The target is MraZ, a bacterial transcriptional regulator, and the starting design is a helical minibinder of 92 residues.

Target sequence: MQLFLSTFQNRIDKKGRVSVPASFRAVLADQAFQGIVVFRSLTLQAIDGFSMARMEKLSQDLDQLDVFSQDYEDWTASIFADSYQLPFDSEGRIQLPEIFCTYAGITDIVAFIGRGKSFQLWNPGIFLSYQQAARDRLKHKEHGLRAMV

Starting design: SGHTEQELADIKRALEGFLAILEQFLEEEDYEEVKEILIMIAEENVENDPDFTLEKQLDNFELDIVFIAEAFGGDLEAMLEEFDEMAEEVRQ

Structure prediction before any mutation:
């Protein structure tokens, strides 16, 4: 099993081009689509990132749900309707659409945050503030109820 | 890079300590896979981030344990306890 681990910061240019970390591209090398799938986080000022392989796995898992259920509708509306497939160029860069940059407050640097089976893209300052708040909650013995996963 | 010899030595010591913990808790095949990934990450950070520090690496390792344990079925609580001891030793 391959994992998206660690954190990285890369510069994004005025056209929205940013290098994806070499270790993240190594995780993605086994799939046919050489790129990432992204959508805007529903709860955080951030972008959620997935491999196409994981997206296909989620789609297979959705086949086990009742297609008329609220869960199926919510899942498909949040994942499929708002997602973008961003291919790597020859140098391992993606082009992040302006609407994603505006949503996440990304201007010149993108923080890539490994989350194991997925990853996230953040404004570095916003991520730092979020991370500090999460650590403060853990120091108050809340980690059993709020894992940093 | 832009790092001093001491900074690089501390980063290497922390990586070696972290790998020793993972080797203790993971099956051999899983350990070798994660080791390869973590070495790649360490090289990328040192080469590409002049502001990369021991504390950033330790923060990353602490979070990485959660995802590694989830993927391979490791004992998260025991791994975090060993990590805390190693991190304190390296910070001295």
């Amino acid at each position: 099993m391959q994992l998206f681990l660690s954190t990285f910061q890369n510069r994004i240019d005025k056209k929205g081009r940013v290098s994806v970390p070499a270790s993240f591209r190594a995780v993605l090398a086994d799939q046919a689509f050489q790129g990432i799938v992204v959508f805007r986080s529903l709860t955080l000022q951030a972008i959620d990132g997935f491999s196409m392989a994981r997206m296909e796995k989620l789609s297979q898992d959705l086949d086990q749900l009742d297609v008329f259920s609220q869960d199926y509708e919510d899942w498909t509306a949040s994942i499929f309707a708002d997602s973008y497939q961003l291919p790597f160029d020859s140098e391992g860069r993606i082009q992040l659409p302006e609407i994603f940059c505006t949503y996440a407050g990304i201007t010149d640097i993108v923080a890539f945050i490994g989350r194991g089976k997925s990853f996230q893209l953040w404004n570095p300052g916003i991520f730092l503030s979020y991370q500090q708040a999460a650590r403060d909650r853990l120091k108050h013995k809340e980690h059993g109820l709020r894992a940093m996963v | 890079s832009g790092h001093t010899e001491q900074e690089l030595a501390d980063i290497k010591r922390a990586l070696e300590g972290f790998l020793a913990i993972l080797e203790q808790f993971l099956e051999e095949e899983d350990y070798e896979e994660v080791k390869e990934i973590l070495i790649m990450i360490a090289e990328e950070n040192v080469e590409n981030d002049p502001d990369f520090t021991l504390e950033k690496q330790l923060d990353n390792f602490e979070l990485d344990i959660v995802f590694i344990a989830e993927a391979f079925g490791g004992d998260l609580e025991a791994m975090l306890e060993e990590f805390d001891e190693m991190a304190e030793e390296v910070r001295q």

The binder meets MraZ through its second and third helices. Helix 2 lies along the target's N-terminal segment, from Met1 to Phe8, and reaches target Pro21, Ala22, Ser23 and Ala26. Helix 3 shares that segment, surrounding target Leu5 and hydrogen bonding to Ser6 and Thr7, and also touches the target loop at Arg115 and Gly116.

Every structure and outcome here is computed, and none has been tested by experiment. Each round edits the parent sequence, meaning the best design so far.

## Round 1: M40F/N60S

Binder Met40 rests on target Ser23 and Ala26, while binder Asn60 hydrogen bonds to target Ser6 and Thr7. Would M40F/N60S outcompete the parent sequence?

Prediction: No, it would plausibly lose by a wide margin.

Phe40 adds contact with target Met1 and Ala22, and Ser60 still bonds to Ser6 and the Thr7 backbone. However, binder Glu33 loosens its hold on the target's N-terminus, and binder Glu44 leaves target Phe8. The bulky ring may shift helix 2, though either edit could be responsible.

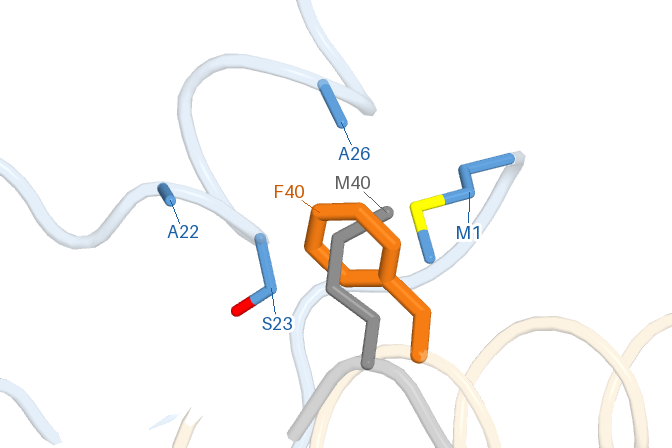
M40F beside target Met1, Ala22, Ser23 and Ala26, with the old side chain gray, the new one orange and target residues blue. These views use one predicted model apiece and draw its polar contacts as dashes; a bond that most other predictions lack is treated as absent in the text.

## Round 2: D64Q/F67V

Binder Asp64 touches target Leu5 and bonds to the Ser6 backbone. Binder Phe67 lies against target Arg115 and Gly116. Is D64Q/F67V a gain or a loss for binding?

Prediction: Seemingly a large loss.

The model can no longer place the binder reliably. A short carboxylate suits a backbone NH, so the longer, neutral glutamine may spoil that fit, while valine offers less surface than phenylalanine.

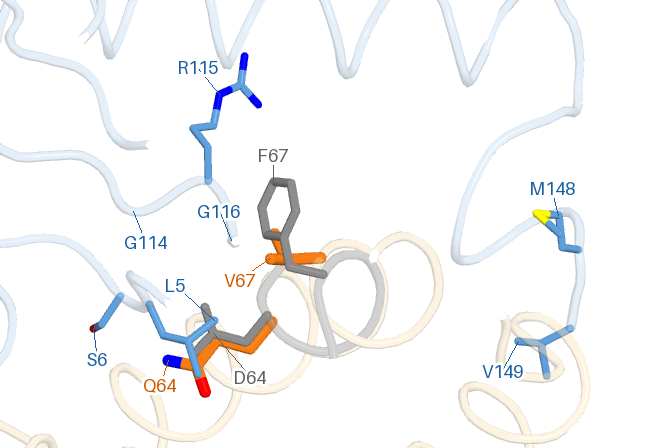
D64Q/F67V near target Leu5, Ser6, Arg115 and Gly116.

## Round 3: I68V/E70Y

Binder Ile68 sits against target Leu5, and binder Glu70 has no lasting contact with MraZ. Does I68V/E70Y at least match the parent sequence?

Prediction: No, it falls short.

Val68 still touches Leu5, and Tyr70 finds no partner. Target Ser6 gains a hydrogen bond from binder Asp64 but loses one from binder Asn60. Valine may cover Leu5 less fully, although the contacts don't settle the cause.

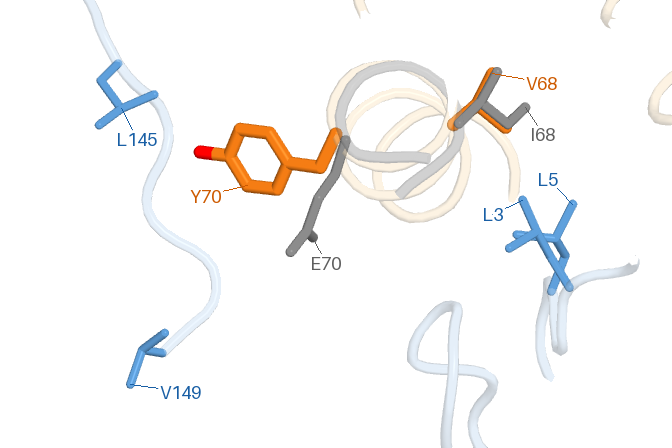
I68V/E70Y with target Leu3, Leu5, Leu145 and Val149.

## Round 4: D64Y/F67E

These edits replace binder Asp64, which meets target Leu5 and Ser6, and binder Phe67, next to target Arg115 and Gly116. What is the verdict on D64Y/F67E?

Prediction: Unfavourable, with binding expected to drop sharply.

Again, no dependable binding position emerges. Tyrosine may be too large for the aspartate's place, and glutamate gives up a nonpolar surface. Having Arg115 nearby does not appear to rescue it.

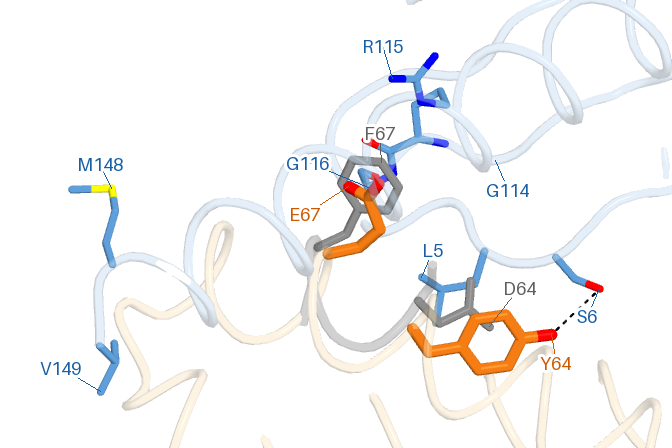
D64Y/F67E near target Leu5, Ser6, Arg115 and Gly116.

## Round 5: E44Q/I68D

Binder Glu44 touches target Phe8, Pro21 and Ala22 and bonds to the backbone of Ala22 and Ser23. Binder Ile68 contacts target Leu5. Would E44Q/I68D beat the parent sequence?

Prediction: No, it would probably lose heavily.

The modelled complex becomes too uncertain to read. Pressing a charge against leucine is costly, which makes Asp68 the likelier culprit, but Gln44 is not tested alone.

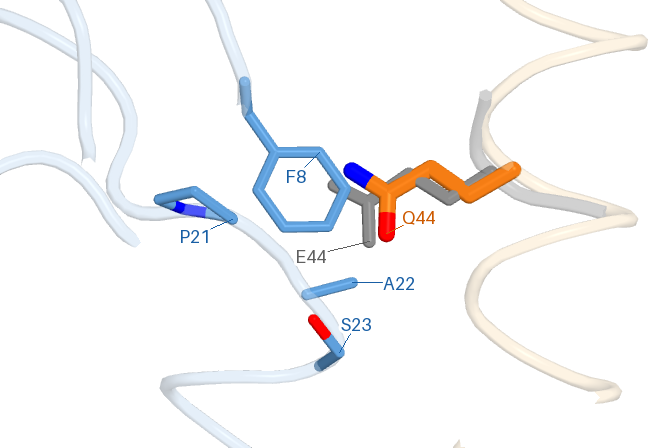
E44Q beside target Phe8, Pro21, Ala22 and Ser23.

## Round 6: D59E/L63R

Binder Asp59 has no regular partner on MraZ, and binder Leu63 only grazes target Gly114 and Met148. Is D59E/L63R a gain or a loss?

Prediction: Seemingly a gain, and this becomes the parent sequence.

Arg63 hydrogen bonds to the backbone of target Gly114, while Glu59 brushes target Arg135. Arginine can reach a backbone carbonyl and donate a bond, as leucine cannot. That may outweigh the like charge of nearby target Arg115, though Glu59 could contribute too.

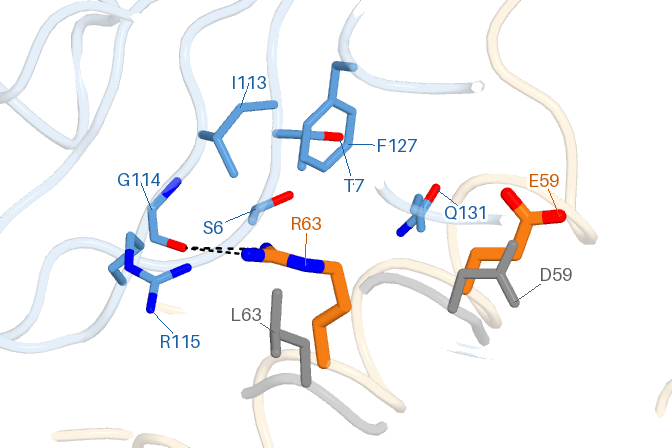
D59E/L63R with target Ile113, Gly114, Arg115, Phe127 and Gln131.

## Round 7: I41T/F72Y

Binder Ile41 contacts target Leu5, Ser6, Phe8 and Ser23, and binder Phe72 now rests on target Leu3. Is I41T/F72Y at least as good as the parent sequence?

Prediction: Yes, it surpasses it, so both edits carry forward.

Thr41 keeps Ser6 and Phe8, and Tyr72 stays on Leu3. The new contacts come from neighbours: binder Ile37 and Leu38 reach target Leu5, and binder Asn45 bonds to target Ser6. A smaller residue at 41 may let helix 2 settle closer, but the two edits share the credit.

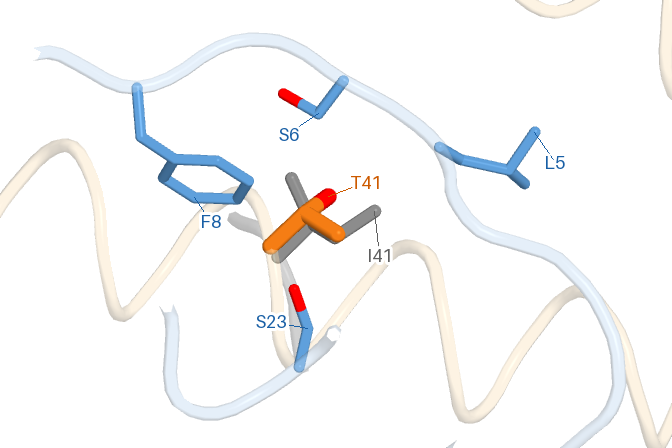
I41T among target Leu5, Ser6, Phe8 and Ser23.

## Round 8: M40S/F67L

Binder Met40 covers target Ser23 and Ala26, and binder Phe67 meets target Arg115 and Gly116. How does M40S/F67L fare?

Prediction: Neutral, with binding expected to stay flat. The parent sequence stands, as it does after any tie.

Ser40 only skims Ser23, whereas Leu67 keeps the loop contacts and adds target Leu5. Unless the edits offset each other, neither methionine at 40 nor a ring at 67 seems essential.

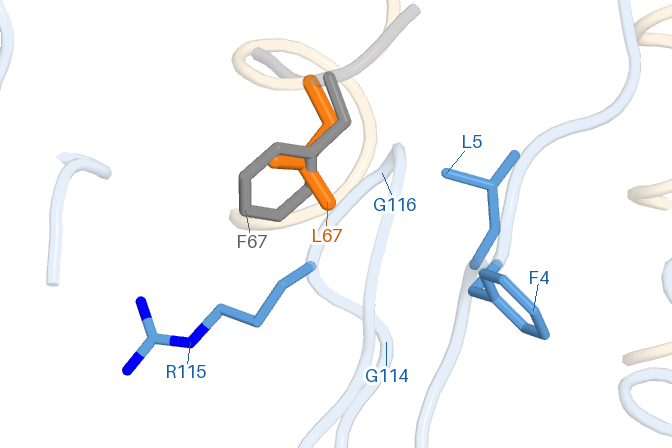
F67L near target Leu5, Arg115 and Gly116.

## Round 9: I37T/V66A

Binder Ile37 spans target Met1, Leu3 and Leu5, while binder Val66 makes no consistent contact. Would I37T/V66A outcompete the parent sequence?

Prediction: Plausibly not; they look evenly matched.

Thr37 holds only Leu5, and Ala66 grazes target Ala147. The lost contacts near the chain's end may be worth little.

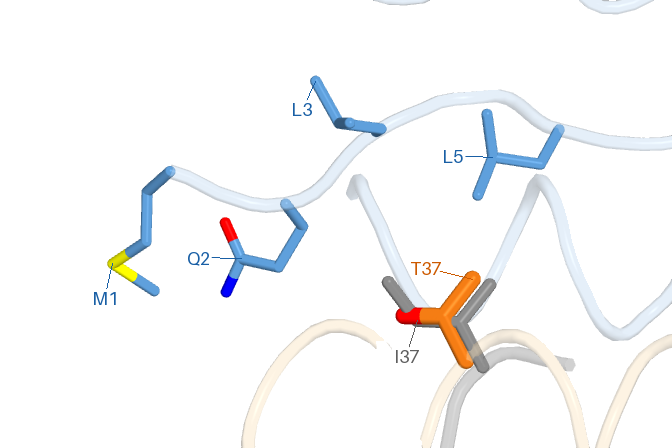
I37T beside target Met1, Leu3 and Leu5.

## Round 10: L38I/V66A

Binder Leu38 leans on target Leu5, and binder Val66 is largely clear of MraZ. Does L38I/V66A help or hurt binding?

Prediction: Seemingly neither; it is a wash.

Ile38 draws back from Leu5, Ala66 lightly meets target Ala147 and Met148, and binder Met40 picks up target Ala22. Other binder residues still surround Leu5, which probably cushions the change.

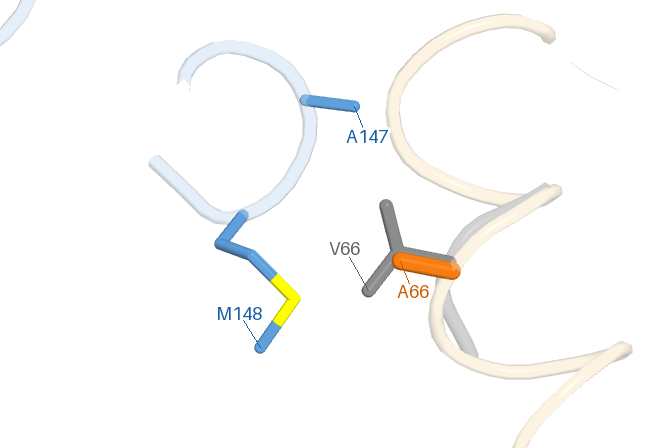
V66A near target Ala147 and Met148.

## Round 11: E62L/L76K

Binder Glu62 forms a salt bridge with target Arg146, and binder Leu76, on helix 4, touches target Leu145. Can E62L/L76K keep up with the parent sequence?

Prediction: Yes, it matches it.

Neither new residue keeps a stable contact. The target's C-terminal tail therefore seems to add little, perhaps because it is mobile and exposed to water.

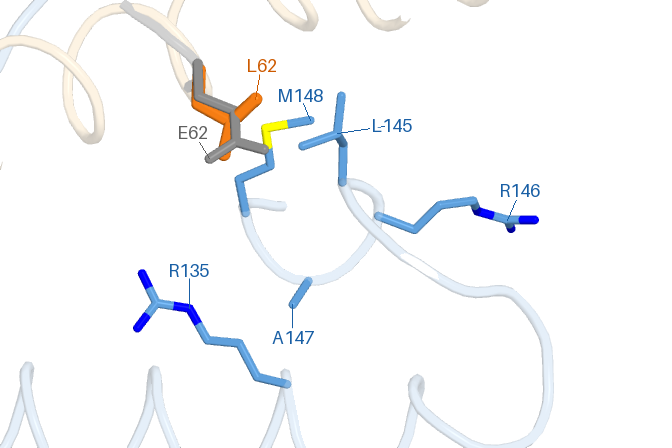
E62L with target Arg135, Leu145 and Arg146.

## Round 12: N45Q/L80Y

Binder Asn45 bonds to target Ser6 and the Thr7 backbone and touches Phe8. Binder Leu80 just reaches target Gly144 and Arg146. What verdict does N45Q/L80Y earn?

Prediction: Neutral, with little change expected in binding.

Gln45 reproduces those contacts, presumably because it keeps the amide. Tyr80 settles against Arg146, while binder Leu38 and Thr41 lose target Leu5 and Ser6, respectively.

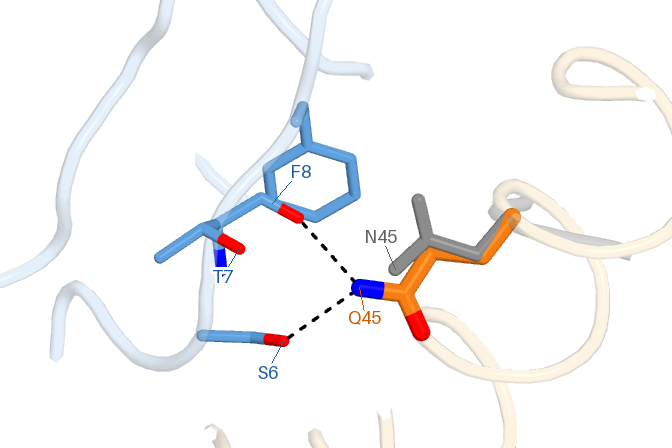
N45Q beside target Ser6, Thr7 and Phe8.

## Round 13: R63M/D64H

Binder Arg63 bonds to the backbone of target Gly114, and binder Asp64 bonds to that of target Ser6 while touching Leu5. Would R63M/D64H outdo the parent sequence?

Prediction: No, it would plausibly fall far behind.

Met63 rests on target Met148 and His64 on target Leu5 and Ser6, but both backbone bonds vanish. Binder Ile37 and Leu38 also leave Leu5, and Thr41 leaves Ser6, although binder Met40 and Phe67 gain contacts. Simple contact apparently cannot replace these polar anchors.

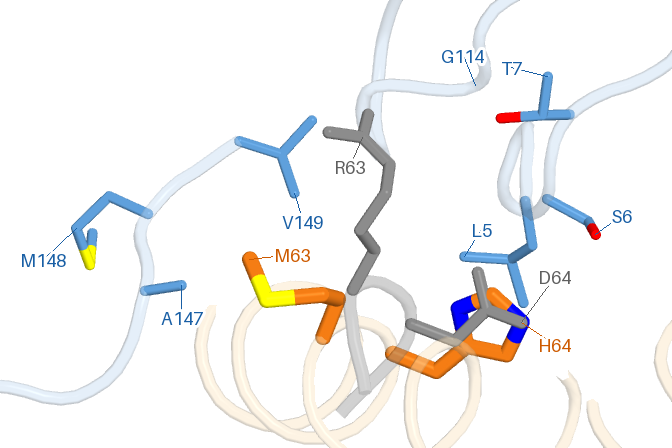
R63M/D64H with target Leu5, Ser6, Gly114 and Met148.

## Round 14: E33R/T41Q

Binder Glu33 bonds to the backbone of target Met1 and touches Gln2. Binder Thr41 sits on target Ser6 and Phe8. Is E33R/T41Q a gain or a loss?

Prediction: Seemingly a loss.

Gln41 adds bonds to target Ser23 and the Leu5 backbone, yet binder Ile37 and Leu38 lose Leu5, and Arg33 only brushes Met1. The longer glutamine may prop helix 2 away, or arginine may suit the positively charged N-terminus poorly.

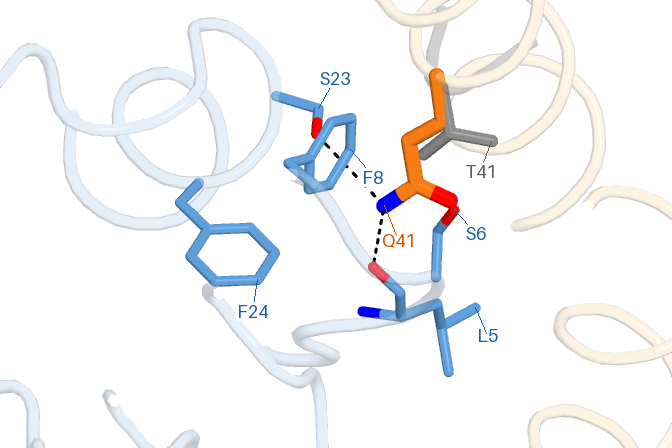
T41Q among target Leu5, Ser6, Phe8 and Ser23.

## Round 15: E44Y/A71G

Binder Glu44 lies across target Phe8, Pro21 and Ala22, bonding to the backbone of Ala22 and Ser23. Binder Ala71 touches target Leu3. Does E44Y/A71G hold its own against the parent sequence?

Prediction: Yes, it comes out level.

Tyr44 covers the same patch and trades the backbone bonds for one to target Asn10. Gly71 only grazes target Met1, and binder Met40 gains target Ala22. The ring's broad face may compensate for the lost bonds.

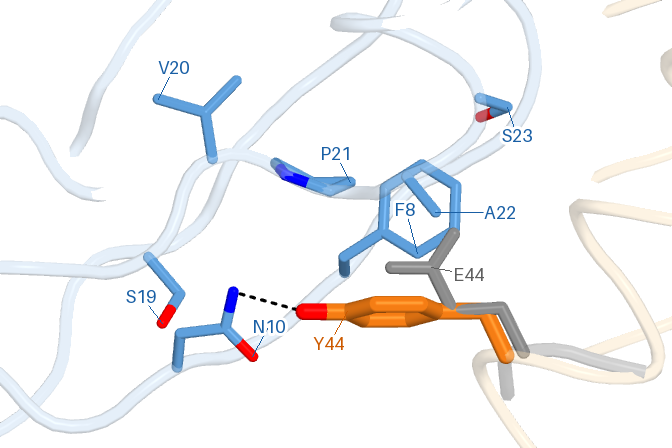
E44Y with target Phe8, Asn10, Pro21 and Ala22.

## Round 16: T41N/N60T

Binder Thr41 touches target Ser6 and Phe8, and binder Asn60 bonds to target Ser6 and Thr7. What is the verdict on T41N/N60T?

Prediction: Neutral; modelled binding holds steady.

Thr60 bonds only to Thr7, but Ser6 finds partners in binder Asn41 and Asp64. Asn41 also bonds to target Ser23 and the Leu5 backbone, while binder Leu38, Met40 and Glu44 each lose some contact. The polar network seems able to rearrange at little net cost.

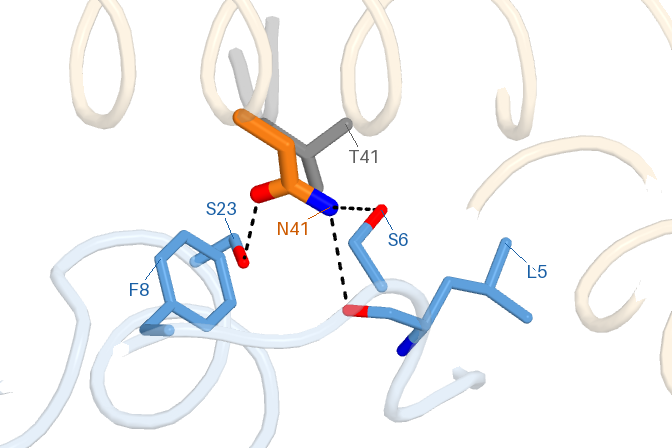
T41N near target Leu5, Ser6, Phe8 and Ser23.

## Round 17: F67Y/L80F

Binder Phe67 rests against target Arg115 and Gly116, and binder Leu80 skims target Gly144 and Arg146. Would F67Y/L80F outcompete the parent sequence?

Prediction: Plausibly not; the two look about equal.

Tyr67 keeps the same contacts, and Phe80 has no persistent partner. With leucine also tolerated at 67, and Asp64 replaced in both rounds 2 and 4, suspicion for those losses leans toward position 64.

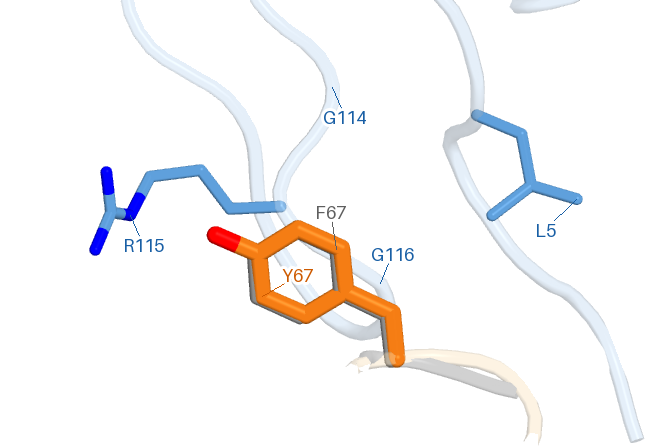
F67Y beside target Leu5, Arg115 and Gly116.

## The final design

The best design comes from round 7 and carries I41T/D59E/L63R/F72Y. It is predicted to bind far better than the starting design, with a confidently modelled interface.

Final design: SGHTEQELADIKRALEGFLAILEQFLEEEDYEEVKEILIMTAEENVENDPDFTLEKQLENFERDIVFIAEAYGGDLEAMLEEFDEMAEEVRQ

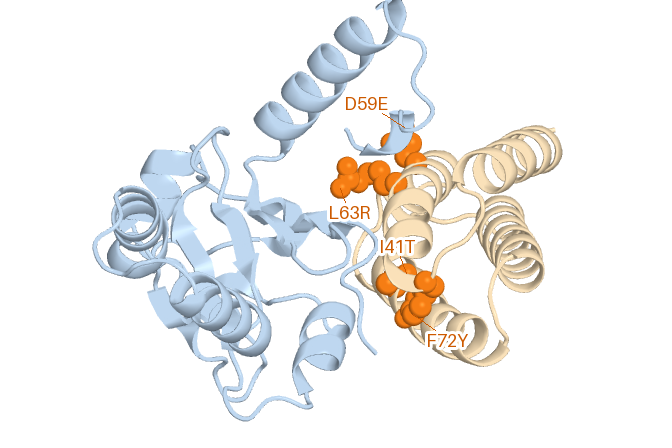
The whole final complex, with the target pale blue, the binder pale orange and side chains that differ from the start shown as orange spheres.

## What MraZ wants from a binder

The predictions favor a close fit around target Leu5 through Phe8. Because edits came in pairs, the role of each position remains an inference.

On helix 3, they favor Asp64 against the target's Ser6 backbone and Arg63 reaching the Gly114 backbone. Binder position 68 prefers isoleucine against target Leu5, and 67 accepts a sizeable hydrophobic or aromatic residue: Phe, Leu or Tyr. Asn or Thr at binder position 60 maintains hydrogen bonding to target Thr7.

On helix 2, they favor compact, polar Thr or Asn at 41, an amide at 45, and Glu or Tyr at 44 over target Phe8 and Pro21. Glu33 and Tyr72 are worth keeping beside the target's N-terminus, whereas contacts with its C-terminal tail appear optional.

Above all, the predictions argue against replacing binder Asp64, since every variant that does so suffers a large modelled loss. They also discourage a smaller or charged residue at 68 and, less firmly, Phe at 40 with Ser at 60, or Arg at 33 with Gln at 41.